# A nanobody against a Post-SET domain-containing protein

## The target and its site

The target is a Post-SET domain-containing protein from Actinomycetota, possibly a single domain of it.

Target sequence: MNAELVRIATTEAIFRNVNERIAESAQRFDADEAEFVCECGDRSCTHRLETPLDDYERVRAKPTRFLLAPGHEDGAIEKVVEQRGRFQVVEKFERTVVATVRSLNPRKPKPA

Starting nanobody (VHH): EVQLVESGGGLVQAGGSLRLSCVASGITLEDNFNAWYRQPPGNERDWVATIYLTIKEYADSVKGRFTVSRDNAKNTLYLQMNSLEPEDTATYYCWDALNNIWGQGTLVTVSS

Here is the predicted structure of the unmutated complex.
Amino acid sequence: MNAELVRIATTEAIFRNVNERIAESAQRFDADEAEFVCECGDRSCTHRLETPLDDYERVRAKPTRFLLAPGHEDGAIEKVVEQRGRFQVVEKFERTVVATVRSLNPRKPKPA
Amino acid sequence: EVQLVESGGGLVQAGGSLRLSCVASGITLEDNFNAWYRQPPGNERDWVATIYLTIKEYADSVKGRFTVSRDNAKNTLYLQMNSLEPEDTATYYCWDALNNIWGQGTLVTVSS
Repeated sequence: MNAELVRIATTEAIFRNVNERIAESAQRFDADEAEFVCECGDRSCTHRLETPLDDYERVRAKPTRFLLAPGHEDGAIEKVVEQRGRFQVVEKFERTVVATVRSLNPRKPKPA
Repeated sequence: EVQLVESGGGLVQAGGSLRLSCVASGITLEDNFNAWYRQPPGNERDWVATIYLTIKEYADSVKGRFTVSRDNAKNTLYLQMNSLEPEDTATYYCWDALNNIWGQGTLVTVSS
């Protein structure tokens, strides 16, 4: 197992969890958009991405899709599938990363 | 109103220790993604440490010397800094990612 890839994927999954909390808050206040964090694997990244809630929800519908600042993608693990000027959507393809982010998906039902 | 207030900075000799505090009001830090950053004089703000749930991560330059922690009862984030070096001289900021709130900073000066 590549420990560095697991660490990167875990960082991205943590930022995804932060964005879930942001989305929950925005929905409670009937907001149309929110200021999300960039979900790249860089622990020092503090970029905020103003994103419509509908767009965010489409990203979360697939456990391997992540919301990133433009130019923050790592071509060794992911590809850009949507570019919207102020943000982009990536899809993970590296096997270790895919497995890790799926296992950490906050919307995945717990094993019974 | 939402506020983060850092304290505990000061002048310390190399090899010394300091504990920084970040008291939150208007928000609850429990389970939030919180981080410490530092801005050395004349330089950009650098990531130092992150705490999210029970997960703690550190920049390579401080690993083994600094410890981040959180006291939920006091709604306070801490940074224990040991074996301080002149290169640790900076203004230290705390950050709450969920609300995108920064403290005003506390200055740490490490003399040789």

The site combines a helical face (target R7, T10, T11, I14, F15, N17, V18, R21 and I22), strand residues V37 and R48, and a loop from R43 to T46. Numbering runs sequentially along each chain and follows no antibody scheme. Nothing here rests on measurement: every structure and outcome is a prediction.

Each round applies swaps to the working design, the best binder so far, and is compared with it.

## The contacts with target T46 and I14

Round 1. With W95->T in the binder, its hold on the target is predicted to loosen. W95, at the base of CDR3, lies against target T46. Threonine is much smaller and probably cannot cover the same surface, although the variant's placement is too uncertain to show this.

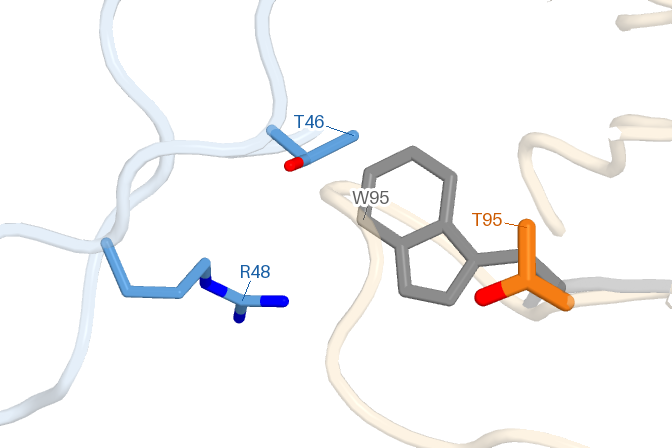
W95->T near target T46 and R48, overlaid on the earlier pose, with the old side chain in gray, the new one in orange and target residues in blue. The close-ups each come from a single predicted structure, whose polar contacts are dashed; a bond that most other predictions lack is treated as absent in the text.

Round 2. Following Y52->N + N100->E, computed affinity falls sharply. Binder Y52 in CDR2 rests on target I14 and N17, while binder N100 in CDR3 hydrogen-bonds to target E35 and R48. The swaps remove an aromatic ring and may bring an acid close to E35. Either could be costly, and no reliable pose emerges to tell them apart.

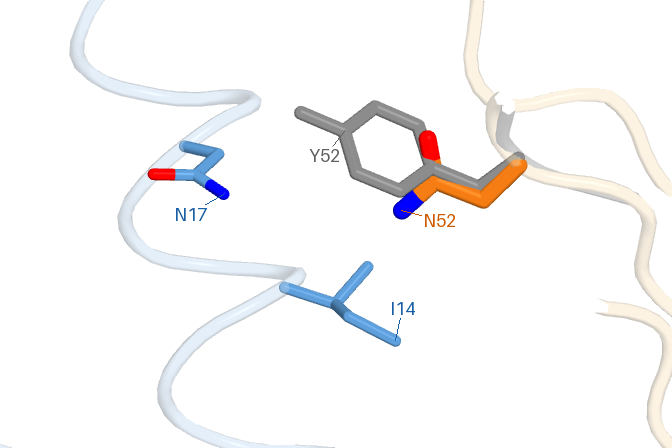
Y52->N with target I14 and N17, overlaid on the earlier pose.

Round 3. The W95->M variant is expected to bind far more weakly than the working design, and its placement is again uncertain. Methionine is hydrophobic but flexible and narrow. Taken with the threonine result, this suggests that the contact with target T46 benefits from the broad, rigid ring of tryptophan.

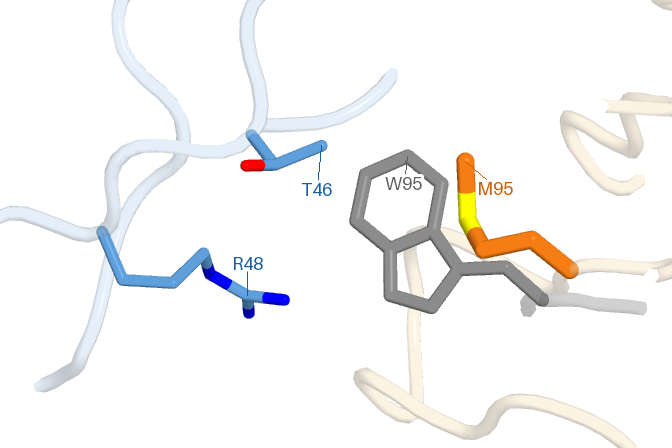
W95->M beside target T46 and R48.

Round 4. When Y52->H + Y58->W + N100->E are present, the modelled hold loosens greatly and no dependable pose remains. Histidine offers target I14 a smaller, more polar ring, and glutamate again replaces the amide between target E35 and R48. Binder Y58 in CDR2 only grazes target R43 to begin with. The loss cannot be assigned to any one swap.

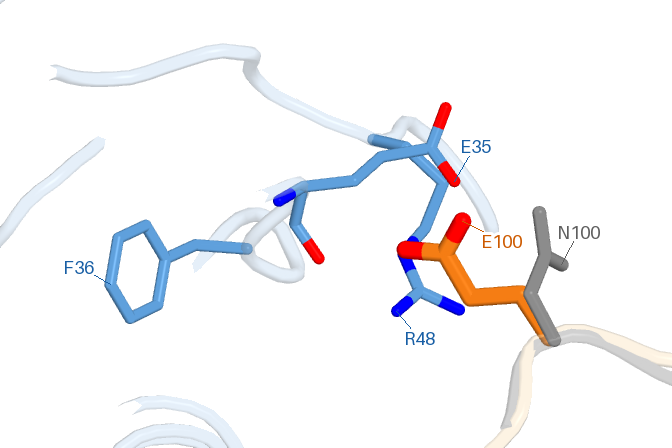
N100->E with target E35, F36 and R48, overlaid on the earlier pose.

## The helical face around target N17 and R21

Round 5. After N32->Y + L98->W, predicted affinity decreases. Binder N32 in CDR1 hydrogen-bonds to target R21, and binder L98 in CDR3 nestles against R21 and I22. Two large rings may crowd this stretch of helix, but the new contacts cannot be read with confidence.

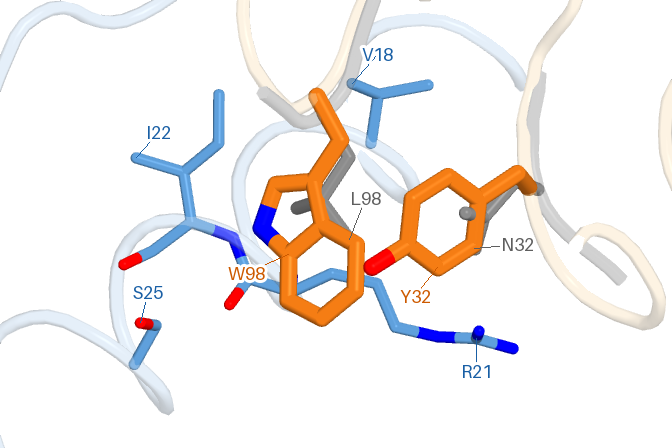
L98->W + N32->Y near target V18, R21, I22 and S25.

Round 6. The N32->G + Y52->I + L98->K variant is predicted to bind much more weakly, with no trustworthy placement. Glycine has no side chain to bond with target R21, isoleucine removes the ring over target I14, and lysine puts a positive charge where leucine met R21. Any of these could contribute.

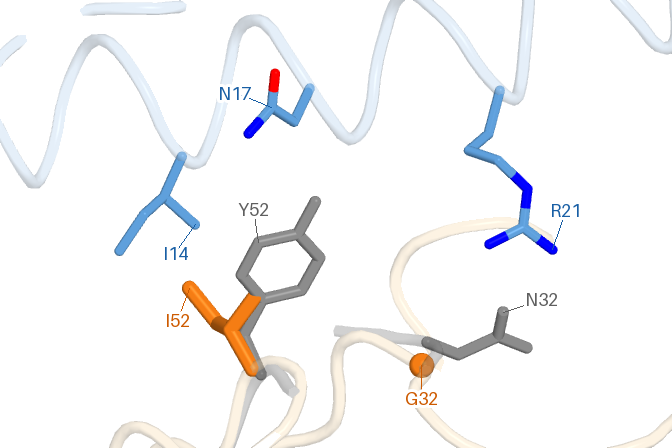
Y52->I + N32->G with target I14, N17 and R21, overlaid on the earlier pose.

Round 7. With Y52->D alone, the binder's hold is expected to loosen drastically. The pose is unresolved, but this swap isolates position 52. A short, charged side chain is probably a poor cover for the hydrophobic target I14, and may not reach N17 as tyrosine does.

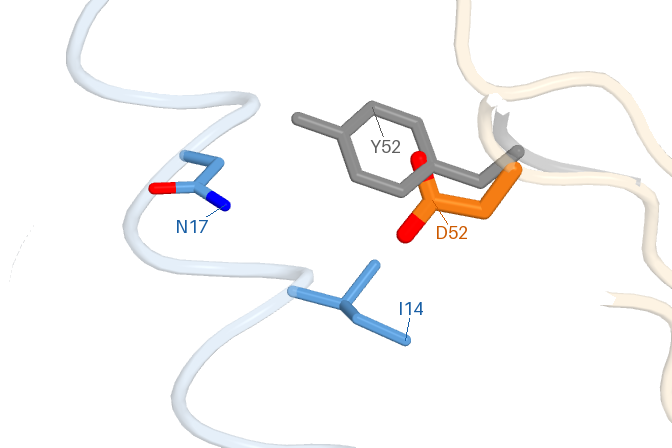
Y52->D with target I14 and N17, overlaid on the earlier pose.

Round 8. Following Y52->K + W95->Y, computed affinity drops steeply and the complex is poorly defined. Lysine supplies length without a flat face for target I14, and tyrosine offers target T46 a smaller ring than tryptophan. Because both change together, the round does not show whether tyrosine alone could serve at binder position 95.

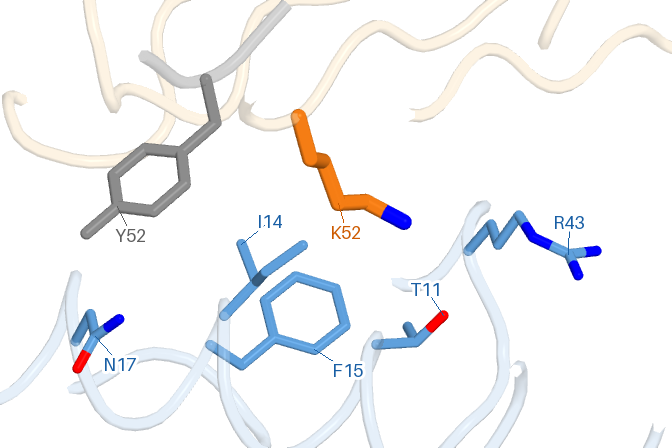
Y52->K among target T11, I14, F15, N17 and R43.

Round 9. The N32->R + L98->W variant is expected to bind far more weakly, again without a settled pose. It shares its tryptophan with round 5 and fares worse. A plausible reason is that the new arginine repels target R21, where asparagine had accepted a hydrogen bond.

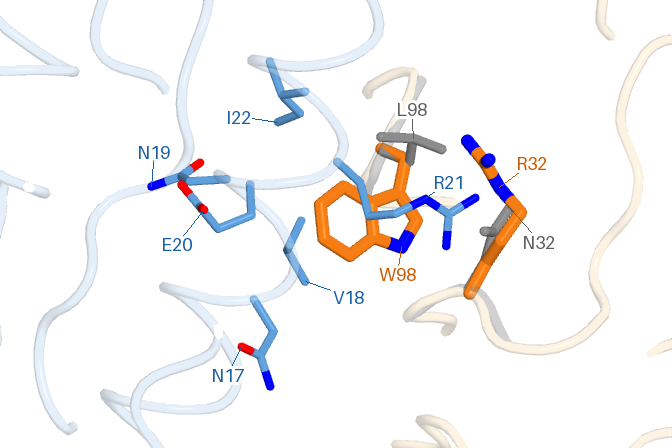
L98->W + N32->R with target N17 through I22, overlaid on the earlier pose.

## CDR1, CDR3 and the strand at target R48

Round 10. With N32->E + I55->T + N100->G, the predicted hold stays about the same. Binder E32 turns the hydrogen bond to target R21 into a salt bridge. Meanwhile, T55 in CDR2 gives up the contact with target I14, and G100 loses the hydrogen bonds to target E35 and R48, only brushing the latter. Gain and losses may cancel, and the starting nanobody remains the working design.

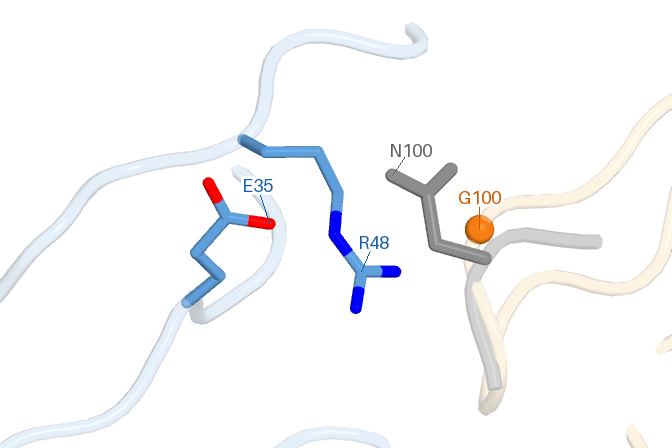
N100->G near target E35 and R48.

Round 11. After D31->N + F33->P + A97->Y, modelled affinity decreases and the placement becomes uncertain. In CDR1, binder D31 lightly touches target R21, and F33 covers target I14, F15 and V18. In CDR3, the backbone of A97 hydrogen-bonds to target R48. Proline could distort CDR1, or tyrosine could be too wide at 97, but neither is tested alone.

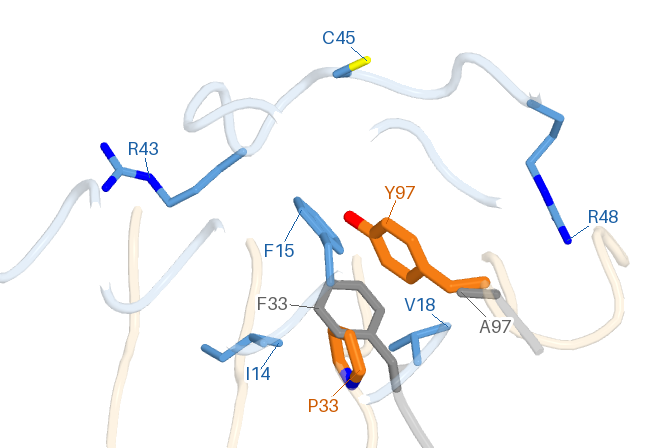
A97->Y + F33->P near target I14, F15, V18, R43, C45 and R48.

Round 12. The N100->S variant is predicted to bind more weakly, and its pose is doubtful. Serine may be too short to keep the hydrogen bonds to target E35 and R48. Glycine also lacks them, yet round 10 held level, perhaps because its salt bridge compensated.

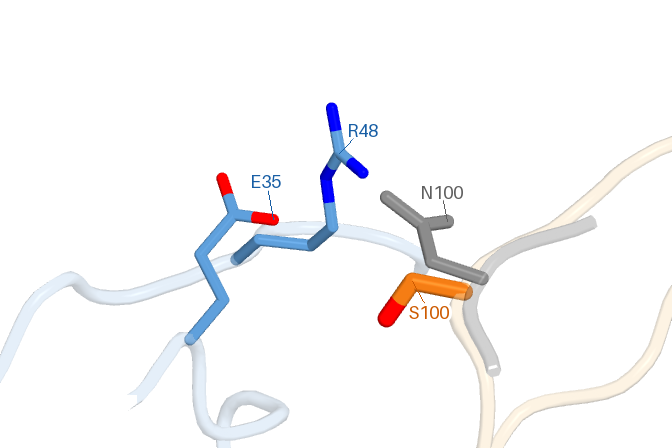
N100->S near target E35 and R48.

Round 13. With F33->A, the binder's hold is predicted to tighten. Alanine makes only faint contact with target I14, F15 and V18, so the local change does not explain the gain. Elsewhere, binder I55 now meets target T10 and binder E57 hydrogen-bonds to target T11, although binder K63 comes near the like-charged target R7. The nanobody may be settling differently against the helix. This variant becomes the working design.

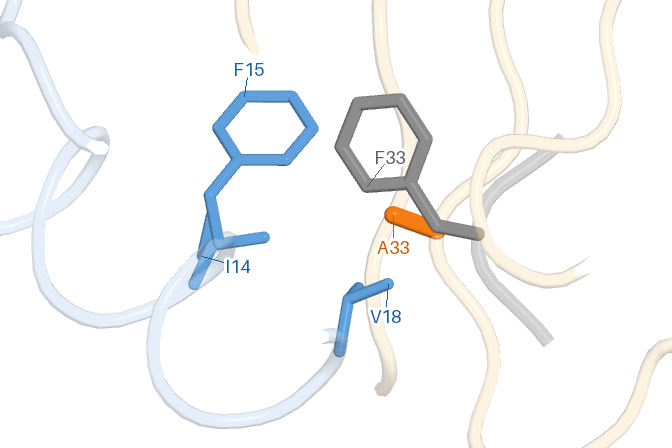
F33->A facing target I14, F15 and V18.

Round 14. Following N32->D + A97->K + N99->F, computed affinity falls sharply. In the working design, binder N32 and N99 lie only loosely against target R21 and R48 respectively, while A97 touches target V18 and bonds through its backbone to R48. The variant adds an acid to CDR1 and two large side chains to CDR3. Without a reliable pose, the cause remains open.

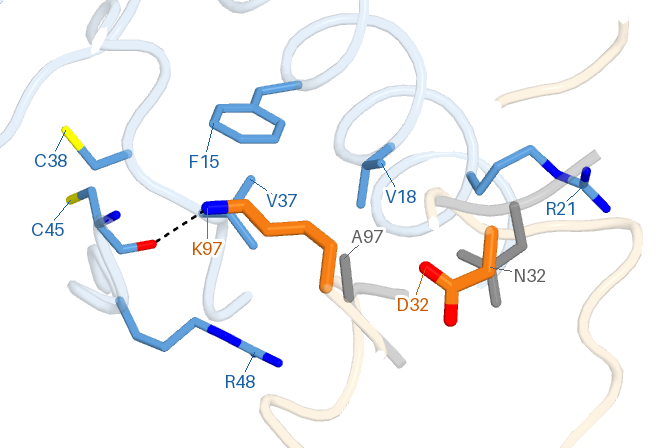
A97->K + N32->D near target F15, V18, R21, V37, C38, C45 and R48.

Round 15. The Y52->I variant is expected to bind much more weakly than the working design, and cannot be placed with confidence. Binder Y52 here both lies against target I14 and N17 and hydrogen-bonds to N17. Isoleucine keeps only the hydrophobic character. Together with the other replacements, this suggests that the site uses tyrosine's combination of reach, flat ring and hydroxyl.

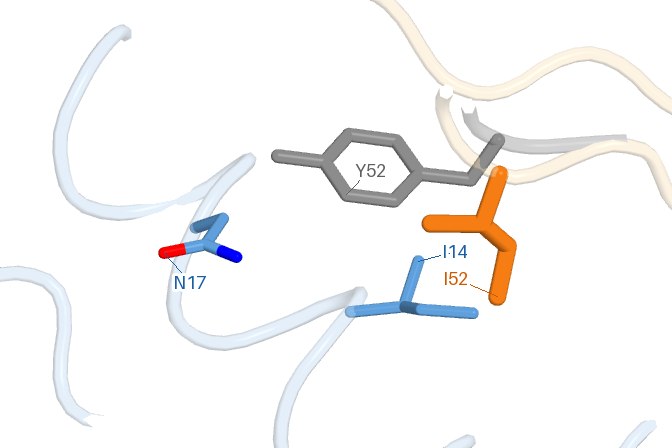
Y52->I with target I14 and N17, overlaid on the earlier pose.

Round 16. When N32->R + N100->P are present, the modelled hold loosens greatly and the pose is ill-defined. Arginine again brings a positive charge toward target R21. Proline replaces an asparagine resting on target R48 and may also constrain the CDR3 backbone. Their effects are not separated.

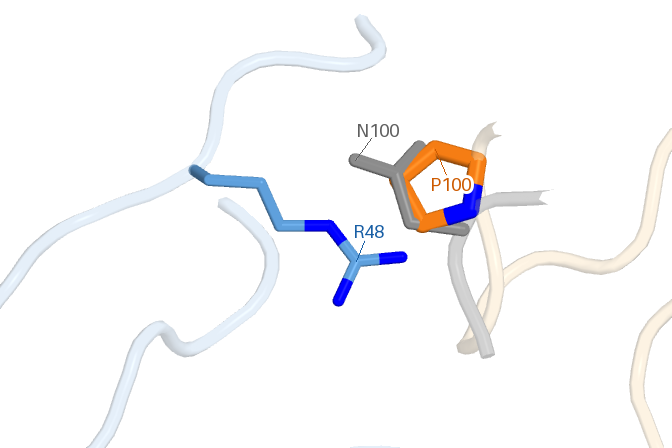
N100->P with target R48, overlaid on the earlier pose.

Round 17. After L98->I + N100->Q, predicted affinity decreases. Binder I98 keeps leucine's contact with target R21 but loses V18. The longer Q100 reaches target V37 and hydrogen-bonds to R48 and the backbone of E35, and framework Y37 of the binder gains contact with target S44. However, the backbone hydrogen bond from binder A97 to R48 disappears. The added contacts apparently do not make up for these losses.

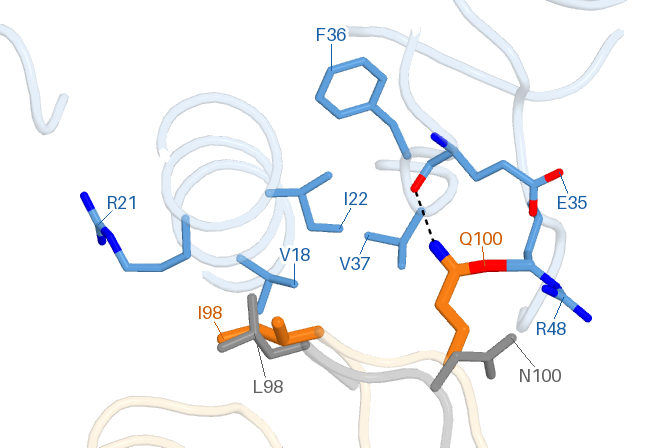
L98->I + N100->Q with target V18, R21, I22, E35, F36, V37 and R48.

## The surface around target F15

Round 18. The N32->D + A33->Y variant is predicted to bind far more strongly. Binder D32 replaces a marginal contact with a salt bridge to target R21, and Y33 puts a ring back against target I14 and F15. Binder Y52 no longer lies against target N17, and the contacts of I55 with target T10 and E57 with target T11 are lost. Charge pairing and hydrophobic cover probably outweigh these losses, though neither swap can be credited alone. Both are carried forward.

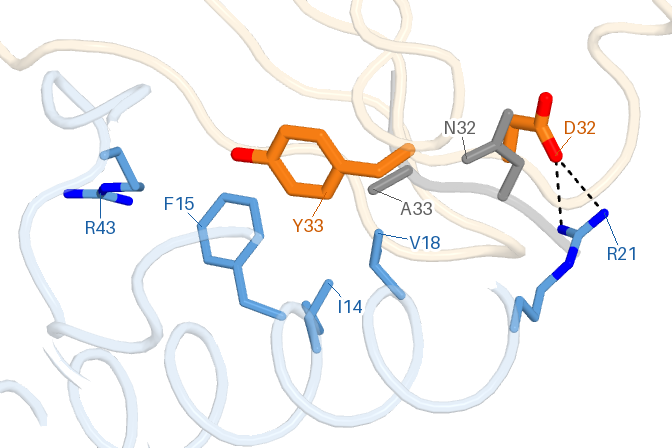
A33->Y + N32->D with target I14, F15, V18, R21 and R43.

Round 19. With D31->N + N34->L + A97->K, the binder's hold is expected to tighten. Binder K97 lays its aliphatic stem against target F15 and V37 and hydrogen-bonds to the backbone of C45, while preserving the backbone bond to R48. Binder N31 gains a backbone hydrogen bond to target R21. Position 34 has no steady target contact before or after, so contacts reveal no role for its leucine.

Nearby, binder Y33 gains a hydrogen bond to the backbone of target R43, binder Y37 shifts its own from R43 to S44, and binder E57 settles against R43. Binder Y37 loses contact with target T46, and W95 with target F15. All three swaps are kept and share the credit. Since D32 and K97 also appeared in round 14, that loss may reflect F99 or the different neighboring residues.

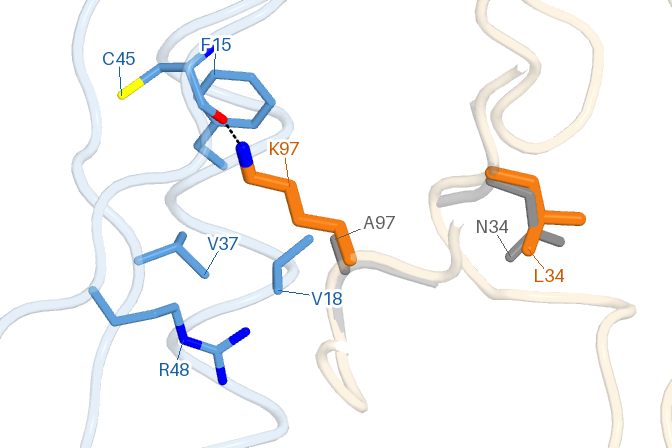
A97->K + N34->L with target F15, V18, V37, C45 and R48.

## The complete interface

The best design overall is that of round 19, which differs from the start by D31->N + N32->D + F33->Y + N34->L + A97->K. It is predicted to bind far more strongly than the starting nanobody, with a confidently modelled interface.

Final sequence: EVQLVESGGGLVQAGGSLRLSCVASGITLENDYLAWYRQPPGNERDWVATIYLTIKEYADSVKGRFTVSRDNAKNTLYLQMNSLEPEDTATYYCWDKLNNIWGQGTLVTVSS

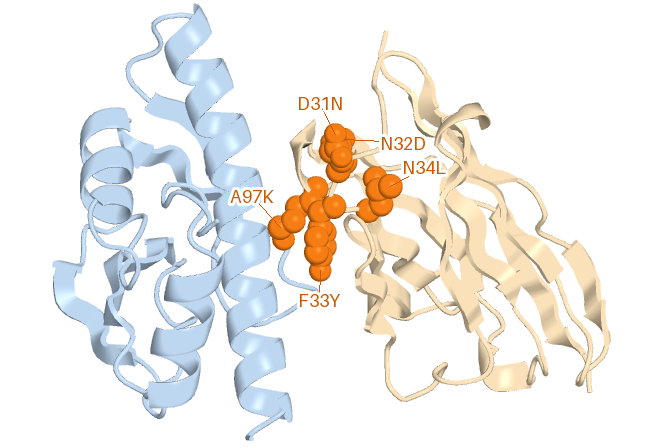
The whole final complex, with the target in pale blue, the binder in pale orange and side chains that differ from the start as orange spheres.

## What this target wants from a binder

Along the helix, the predictions favor tyrosine at binder position 52, covering target I14 and bonding to N17, and an acid at 32 to pair with target R21. They also favor leucine at 98 against target V18, R21 and I22. At 33, tyrosine alongside D32 does best, covering target I14 and F15 and reaching the R43 backbone. A ring there is not essential, since alanine outperforms phenylalanine.

Toward the loop and strand, they favor tryptophan at 95 over target T46 and, in the company of N31 and L34, a long lysine at 97 that reaches the C45 backbone. The backbone bonds from CDR3 to target R48 appear worth preserving. Binder Y37, W47 and E57 are never swapped, but line target R43 and S44 in the final model, where E57 forms salt bridges with target R7 and R43.

The predictions argue most directly against replacing binder Y52 or W95, or shortening N100 to serine. With less certainty, because these swaps come only in combinations, they disfavor positive charge facing target R21, bulky rings at binder positions 98 and 99, glutamate at 100, and proline at 33 or 100.